Interviewer: How does a nanobody grip a site that mixes aromatic and aliphatic side chains with charged ones, spread over helices, strands and loops? The target is the UPF0250 protein SAMN05660831_01950 from Pseudomonadota.

Target sequence: MSEEETAFEFPCTFPLKVMGSHDEAFESEVLALVRDHVGEPGEEAIQRRASRNGRYLSLTVTFTATSKAQLDDLYRALNASDRVLMTL

Starting nanobody: QVQLVETGGGLVQPGGSLRLSCTASGFTISNHAMYWVRQAPGKGLEWLSGIALIDGLPSYARSVKGRFTISRDNAKNTLYLQMNSLQPDDTAVYFCVKGTINKETLTWSDYWGQGTQVTVSS

In silico complex, binder last:
Amino acid sequence: MSEEETAFEFPCTFPLKVMGSHDEAFESEVLALVRDHVGEPGEEAIQRRASRNGRYLSLTVTFTATSKAQLDDLYRALNASDRVLMTL
Amino acid sequence: QVQLVETGGGLVQPGGSLRLSCTASGFTISNHAMYWVRQAPGKGLEWLSGIALIDGLPSYARSVKGRFTISRDNAKNTLYLQMNSLQPDDTAVYFCVKGTINKETLTWSDYWGQGTQVTVSS
Repeated sequence: MSEEETAFEFPCTFPLKVMGSHDEAFESEVLALVRDHVGEPGEEAIQRRASRNGRYLSLTVTFTATSKAQLDDLYRALNASDRVLMTL
Repeated sequence: QVQLVETGGGLVQPGGSLRLSCTASGFTISNHAMYWVRQAPGKGLEWLSGIALIDGLPSYARSVKGRFTISRDNAKNTLYLQMNSLQPDDTAVYFCVKGTINKETLTWSDYWGQGTQVTVSS
């Protein structure tokens, strides 16, 4: 069997991970962008982890992605935000 | 077997430049989130720059934006960090990190290189 490098097949459950400054505005903006693109994530779908020195916040938001285009649009919106340091 | 090897660190004077390399084996870097993190003496980890999994676009921490440039060479399976205008507070061990999604648990796991020392001193 040939080896194929395939990222994801859609629809799929996707754990988006985003990093930014540890402040309320960062989290609010990320969640708003997620809601606008994929729908409201339940609180159980959101995981938060602060860095040890409290400087950074990592958000993991799990949702159902329906297409590559949907993810591309969300990534583009996140990358355009001044509050987002990195989208993984 | 997964391996990340950082090279290119060293001693440089303030205002100088260095290019860090991270050569990967055991996986294809274009299929993963790849990023650079540093740890200054007595400090916590500081994320610097990364290339995202899905769109392959770079991101930068504000502290290094405009001075550092991340890139990759898929043919050499190597990630780079070009560092310009280095200052003493850039002194740190610099790590290359591979981000991977575990599809069974829907969690991210990171694989870290051994790190390369960068020292900026007159």

Designer: It has to cover the nonpolar surface without leaving buried polar groups unpaired. Every structure and binding verdict here is computed, not measured. Numbering is sequential along each chain and follows no antibody scheme.

Interviewer: What does Asn31Gly + Asp55Thr do in the binder's CDR1 and CDR2?

Designer: The start has no reliable pose, so the old contacts are unknown. The design ranks higher and becomes the baseline. Gly31 grazes target Thr6, while Thr55 rests against target Asp72 and Tyr75. Removing a negative charge beside Asp72 may help, though neither replacement is isolated.

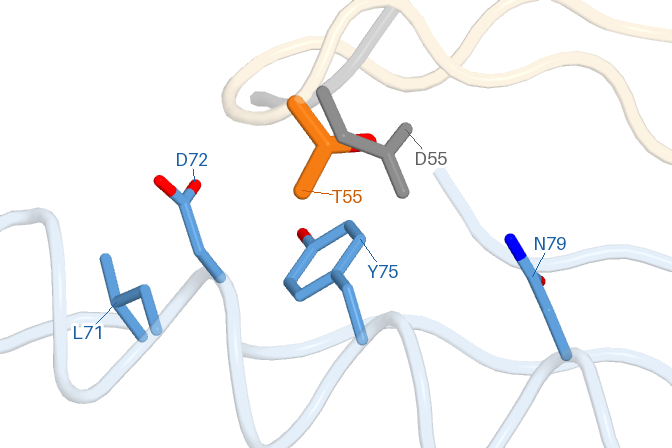
Asp55Thr, with the old side chain gray, the new one orange, and target Leu71, Asp72, Tyr75 and Asn79 blue. Each close-up shows one of several predicted models, with close polar atoms joined by dashes; the text follows the consensus of the predictions, so the two can differ.

Interviewer: And Trp108Tyr, in CDR3?

Designer: Trp108 hydrogen-bonds to the backbone of target Pro15 and lies against Lys17 and Leu88. Predicted binding is far worse. No convincing pose emerges, suggesting that tyrosine cannot match the indole's breadth and donor position.

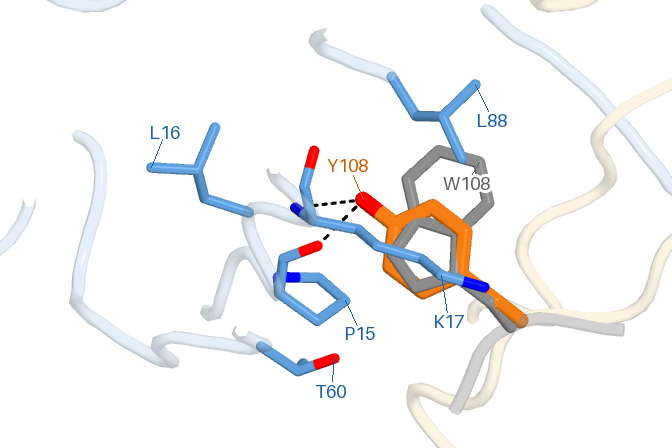
Trp108Tyr beside target Pro15, Lys17 and Leu88.

Interviewer: What about Tyr35Asn + Ile54Leu?

Designer: Tyr35 in CDR1 covers target Met86 and Leu88; Ile54 in CDR2 meets target Phe8, Phe14, Lys68 and Leu71. The pair is predicted to be very damaging, with no dependable pose. Either losing the ring or moving the branch could spoil nonpolar packing.

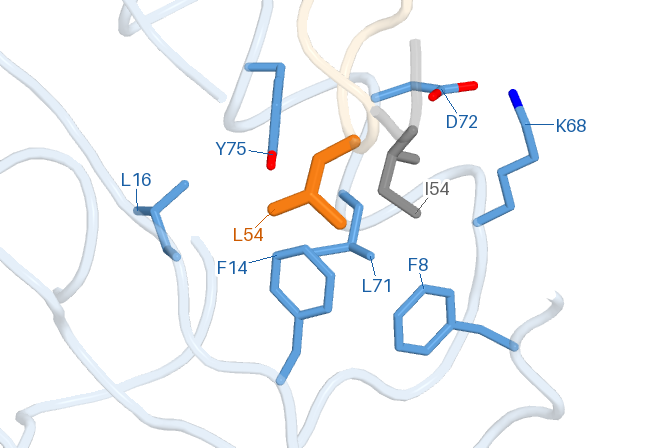
Ile54Leu, laid onto the earlier pose, among target Phe8, Phe14, Lys68 and Leu71.

Interviewer: How does Ala52Leu fare?

Designer: Ala52 in CDR2 touches target Tyr75. This design ranks far lower and cannot be placed with confidence. The space probably fits little more than a methyl group.

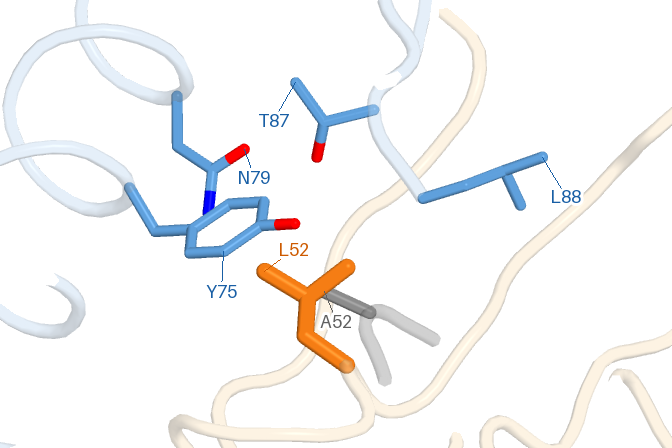
Ala52Leu near target Tyr75 and Leu88.

Interviewer: And next door, Leu53Ile?

Designer: Leu53 contacts target Phe8 and shares a backbone hydrogen bond with target Leu88. The replacement is predicted to be advantageous and is kept. Ile53 reaches both Phe8 and Phe14, so branching nearer the backbone may suit this aromatic pair.

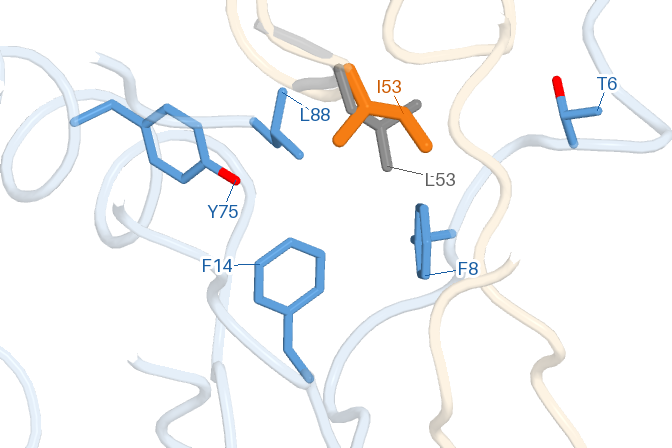
Leu53Ile with target Phe8, Phe14 and Leu88.

Interviewer: What happens with Gly31Asn?

Designer: In this baseline, Gly31's backbone hydrogen-bonds to target Thr6. Restoring asparagine is predicted to tighten binding, and it carries forward. Asn31 only brushes target Glu4, so the contacts don't explain the gain.

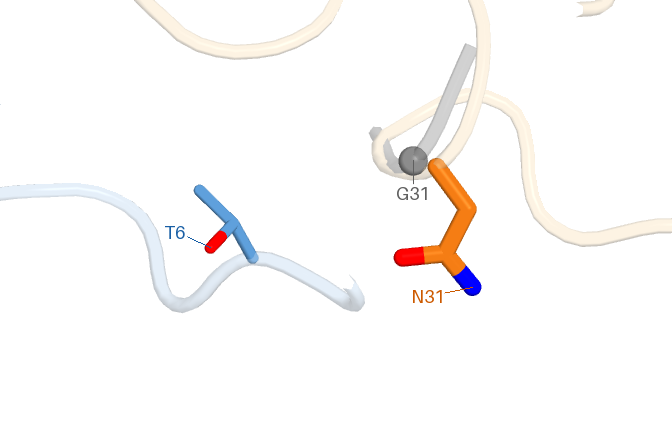
Gly31Asn near target Thr6.

Interviewer: What about Tyr35Met + Lys103Met?

Designer: Tyr35 sits on target Met86 and Leu88, while Lys103 in CDR3 leans on target Phe8 and hydrogen-bonds to Ala7's backbone. The design is predicted to bind much more weakly. Both methionines keep the packing partners, but the Ala7 bond disappears, Ala52 leaves target Leu88, and Ser59 leaves target Met86 and Thr87. Either replacement could be responsible.

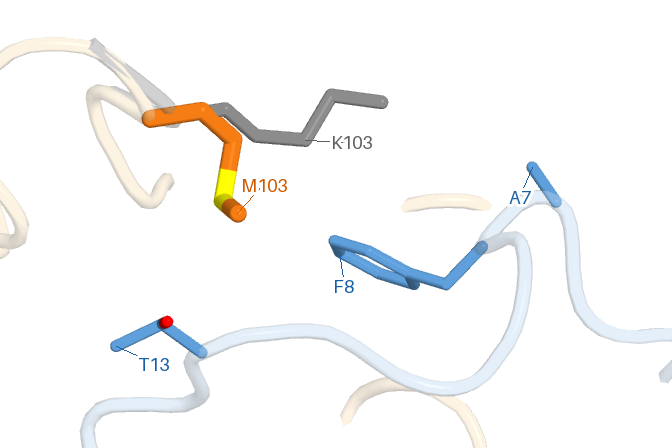
Lys103Met beside target Ala7 and Phe8.

Interviewer: And Asn31Lys + Thr55Tyr?

Designer: Asn31 skims target Glu4; Thr55 meets Leu71, Asp72 and Tyr75 on a target helix. This pair ranks lower. Lys31 finds no lasting partner, and Tyr55 trades Leu71 for packing and a hydrogen bond with target Arg76. Binder Leu57, Pro58 and Ser59 each lose a contact, perhaps because the ring displaces CDR2.

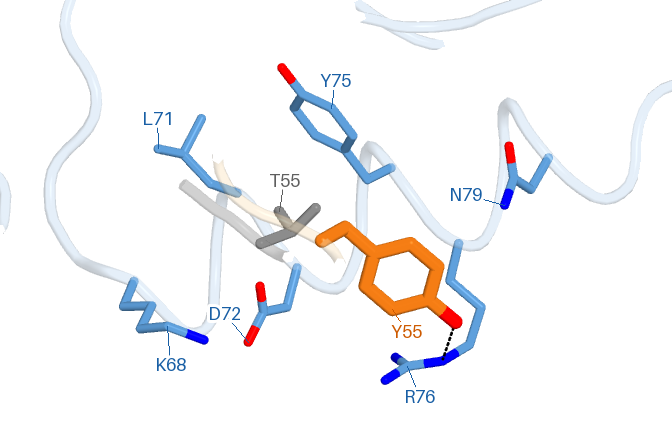
Thr55Tyr with target Leu71, Asp72, Tyr75 and Arg76.

Interviewer: What does Pro58Phe + Leu106Thr do?

Designer: Pro58's backbone in CDR2 hydrogen-bonds to target Asn79, and Leu106 in CDR3 touches target Thr13 and Pro15. The pair is predicted to be tolerated, ranking about level, and the baseline stays. Phe58 just grazes Asn79 and Thr106 keeps only Thr13, so the lost contacts may matter little.

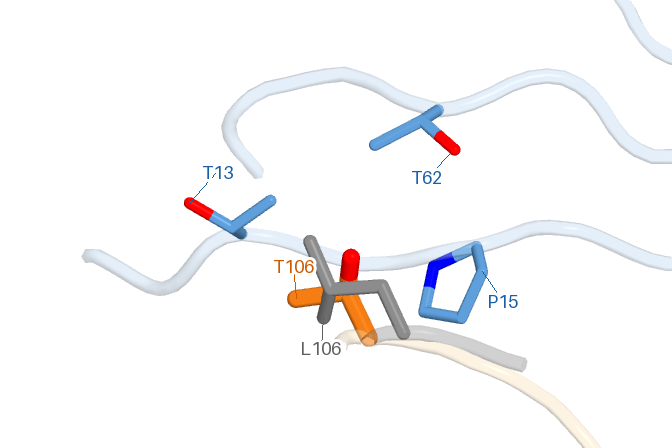
Leu106Thr near target Thr13 and Pro15.

Interviewer: How about Ser30Arg + Leu57Val?

Designer: Ser30 in CDR1 has no steady partner; Leu57 lies against target Tyr75. The design is predicted to bind far worse. Arg30 reaches target Glu4, but Val57 merely brushes Asn79, and binder Ala52, Thr55 and Pro58 each lose a contact. Valine may be too short to support CDR2 against the helix, though arginine could contribute.

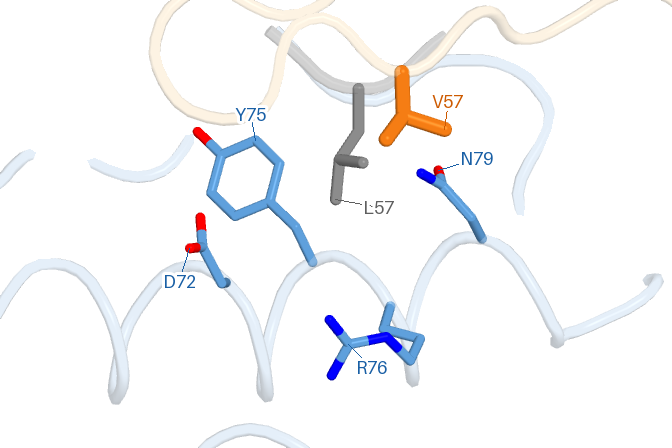
Leu57Val beside target Tyr75 and Asn79.

Interviewer: And Ala52Phe + Ile53Phe?

Designer: Here Ala52 touches target Tyr75 and Leu88, and Ile53 touches target Phe14. The ranking falls steeply, with no trustworthy pose. Crowding is plausible, as with leucine at 52, but the two rings' effects can't be separated.

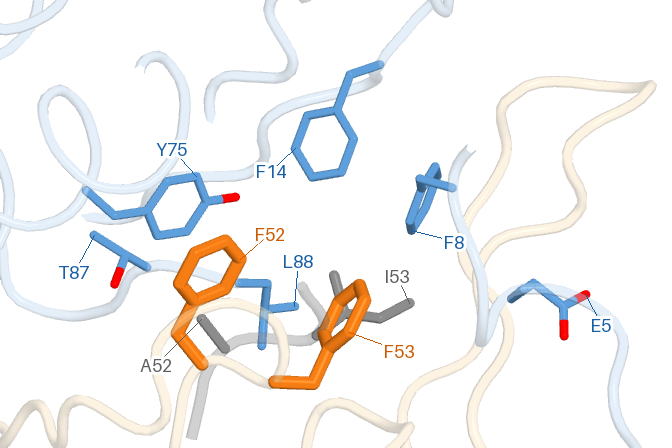
Ala52Phe + Ile53Phe among target Phe8, Phe14, Tyr75 and Leu88.

Interviewer: What comes of Tyr35Thr + Ser59Asp?

Designer: Both old residues contact target Met86; Tyr35 also meets Leu88, and Ser59 hydrogen-bonds to the backbone of target Thr87. Together the replacements are predicted to be severely damaging. The pose becomes uncertain. Threonine may leave a gap, while charged aspartate cannot donate a hydrogen bond as serine can.

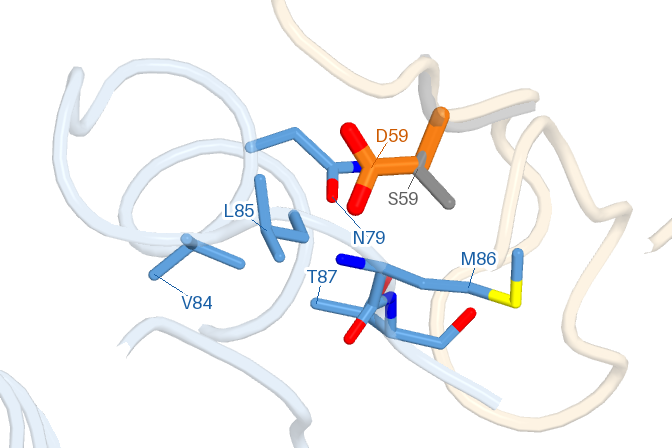
Ser59Asp, laid onto the earlier pose, near target Met86 and Thr87.

Interviewer: And Ser30Thr + Lys103Phe?

Designer: Ser30 makes no lasting contact, whereas Lys103 engages target Ala7 and Phe8. Predicted binding is much weaker. Thr30 stays free, and Phe103 keeps Phe8 without the Ala7 bond. Ile53 gains target Phe8, but Ala52 and Ser59 lose the same contacts as in the Met103 design, hinting that lysine's amine matters.

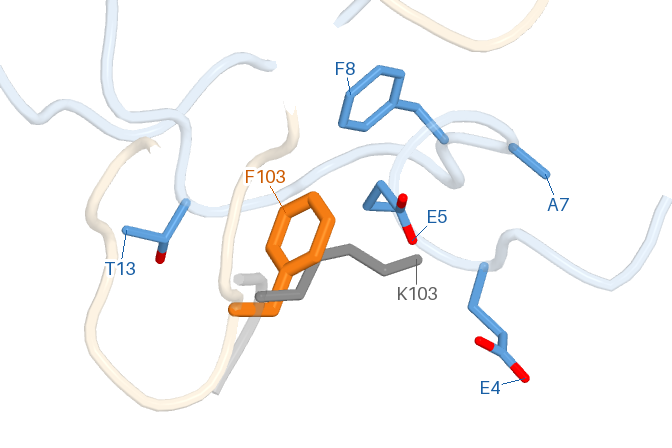
Lys103Phe with target Ala7 and Phe8.

Interviewer: What about Gly50Phe?

Designer: Gly50 in CDR2 scarcely reaches target Met86. This design ranks far below the baseline. Phe50 does settle against Met86, but binder Ala52, Leu57 and Pro58 lose contacts with target Leu88, Tyr75 and Asn79, respectively. The ring probably props the loop away.

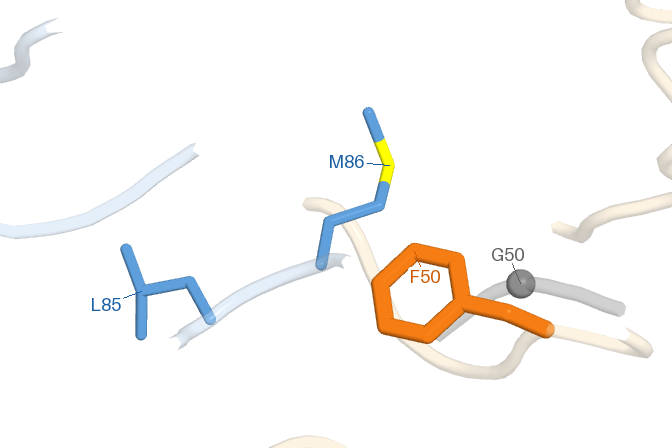
Gly50Phe beside target Leu85 and Met86.

Interviewer: How does Lys103Pro fare?

Designer: It removes the lysine that bonds to target Ala7 and rests on Phe8, and it is predicted to be highly damaging. Pro103 holds no steady contact, and Ala52 and Ser59 again lose packing. This isolates position 103. All three substitutes lack the amine, a likely common cause, although proline may also distort the loop.

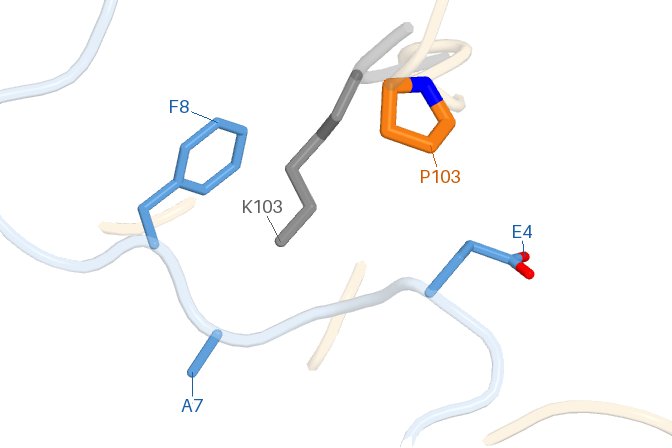
Lys103Pro near target Glu4, Ala7 and Phe8.

Interviewer: And Ile53Val + Ile101Val?

Designer: Ile53 touches target Phe14; Ile101 in CDR3 meets target Phe8, Phe14 and Pro15. The design is predicted to bind better and becomes the baseline. Val53 contacts both rings, Val101 keeps Phe8 and Pro15, and binder Thr28 and Asn31 gain hydrogen bonds to target Glu5. The trimmed pair may let the loops settle closer, though neither earns credit alone.

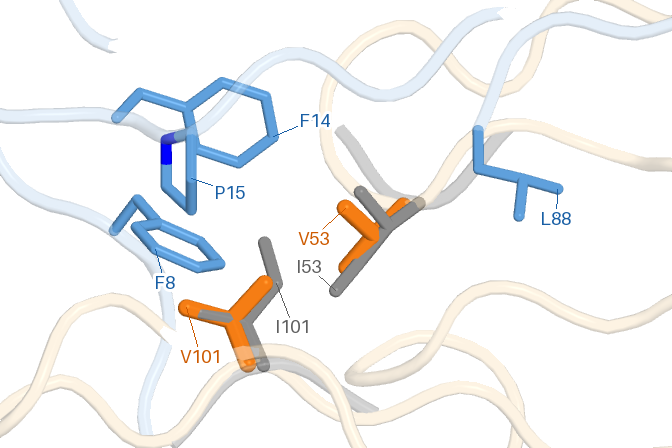
Ile53Val + Ile101Val among target Phe8, Phe14 and Pro15.

Interviewer: What does Glu104Arg do?

Designer: Glu104 in CDR3 has no consistent target partner. The ranking is essentially unchanged, so the baseline stands. Arg104 only skims target Glu3, probably too lightly for the charge reversal to matter.

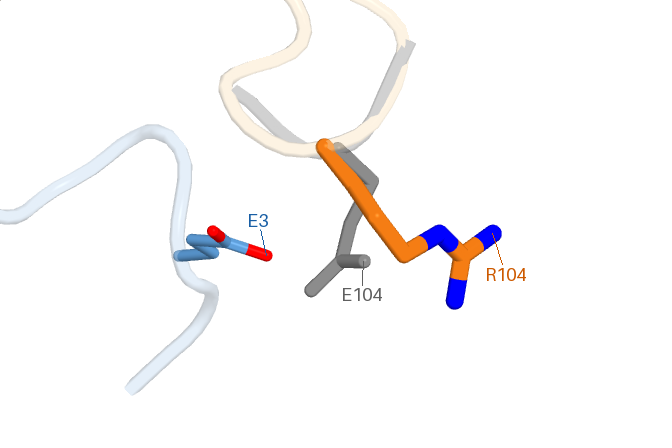
Glu104Arg near target Glu3.

Interviewer: Which design ranks highest overall?

Designer: The one carrying Leu53Val + Asp55Thr + Ile101Val relative to the start. It is predicted to bind far better than the start, with a confidently modelled interface.

Its sequence: QVQLVETGGGLVQPGGSLRLSCTASGFTISNHAMYWVRQAPGKGLEWLSGIAVITGLPSYARSVKGRFTISRDNAKNTLYLQMNSLQPDDTAVYFCVKGTVNKETLTWSDYWGQGTQVTVSS

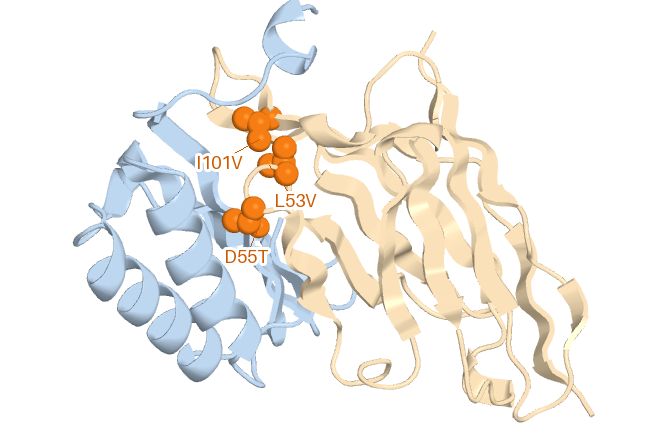
The final complex, with the target pale blue, the binder pale orange, and side chains that differ from the start as orange spheres.

Interviewer: So what does this target want from a binder?

Designer: The predictions favor compact, branched nonpolar side chains, Val53, Ile54 and Val101, around the target's Phe8, Phe14 and Pro15. Against the helix bearing target Tyr75, they favor small Ala52, neutral Thr55 and the reach of Leu57. Binder Tyr35 covers target Met86 and Leu88, while Trp108, Lys103 and Ser59 combine packing with hydrogen bonds to the target's backbone. Support is clearest for Ala52, Lys103 and Trp108, since most other preferences rest on paired replacements.

Binder positions 58, 104 and 106 appear more forgiving. The predictions disfavor bulk at 50 and 52, a smaller ring at 108 and loss of the lysine at 103. They also warn against gaining one local contact at the expense of several along CDR2.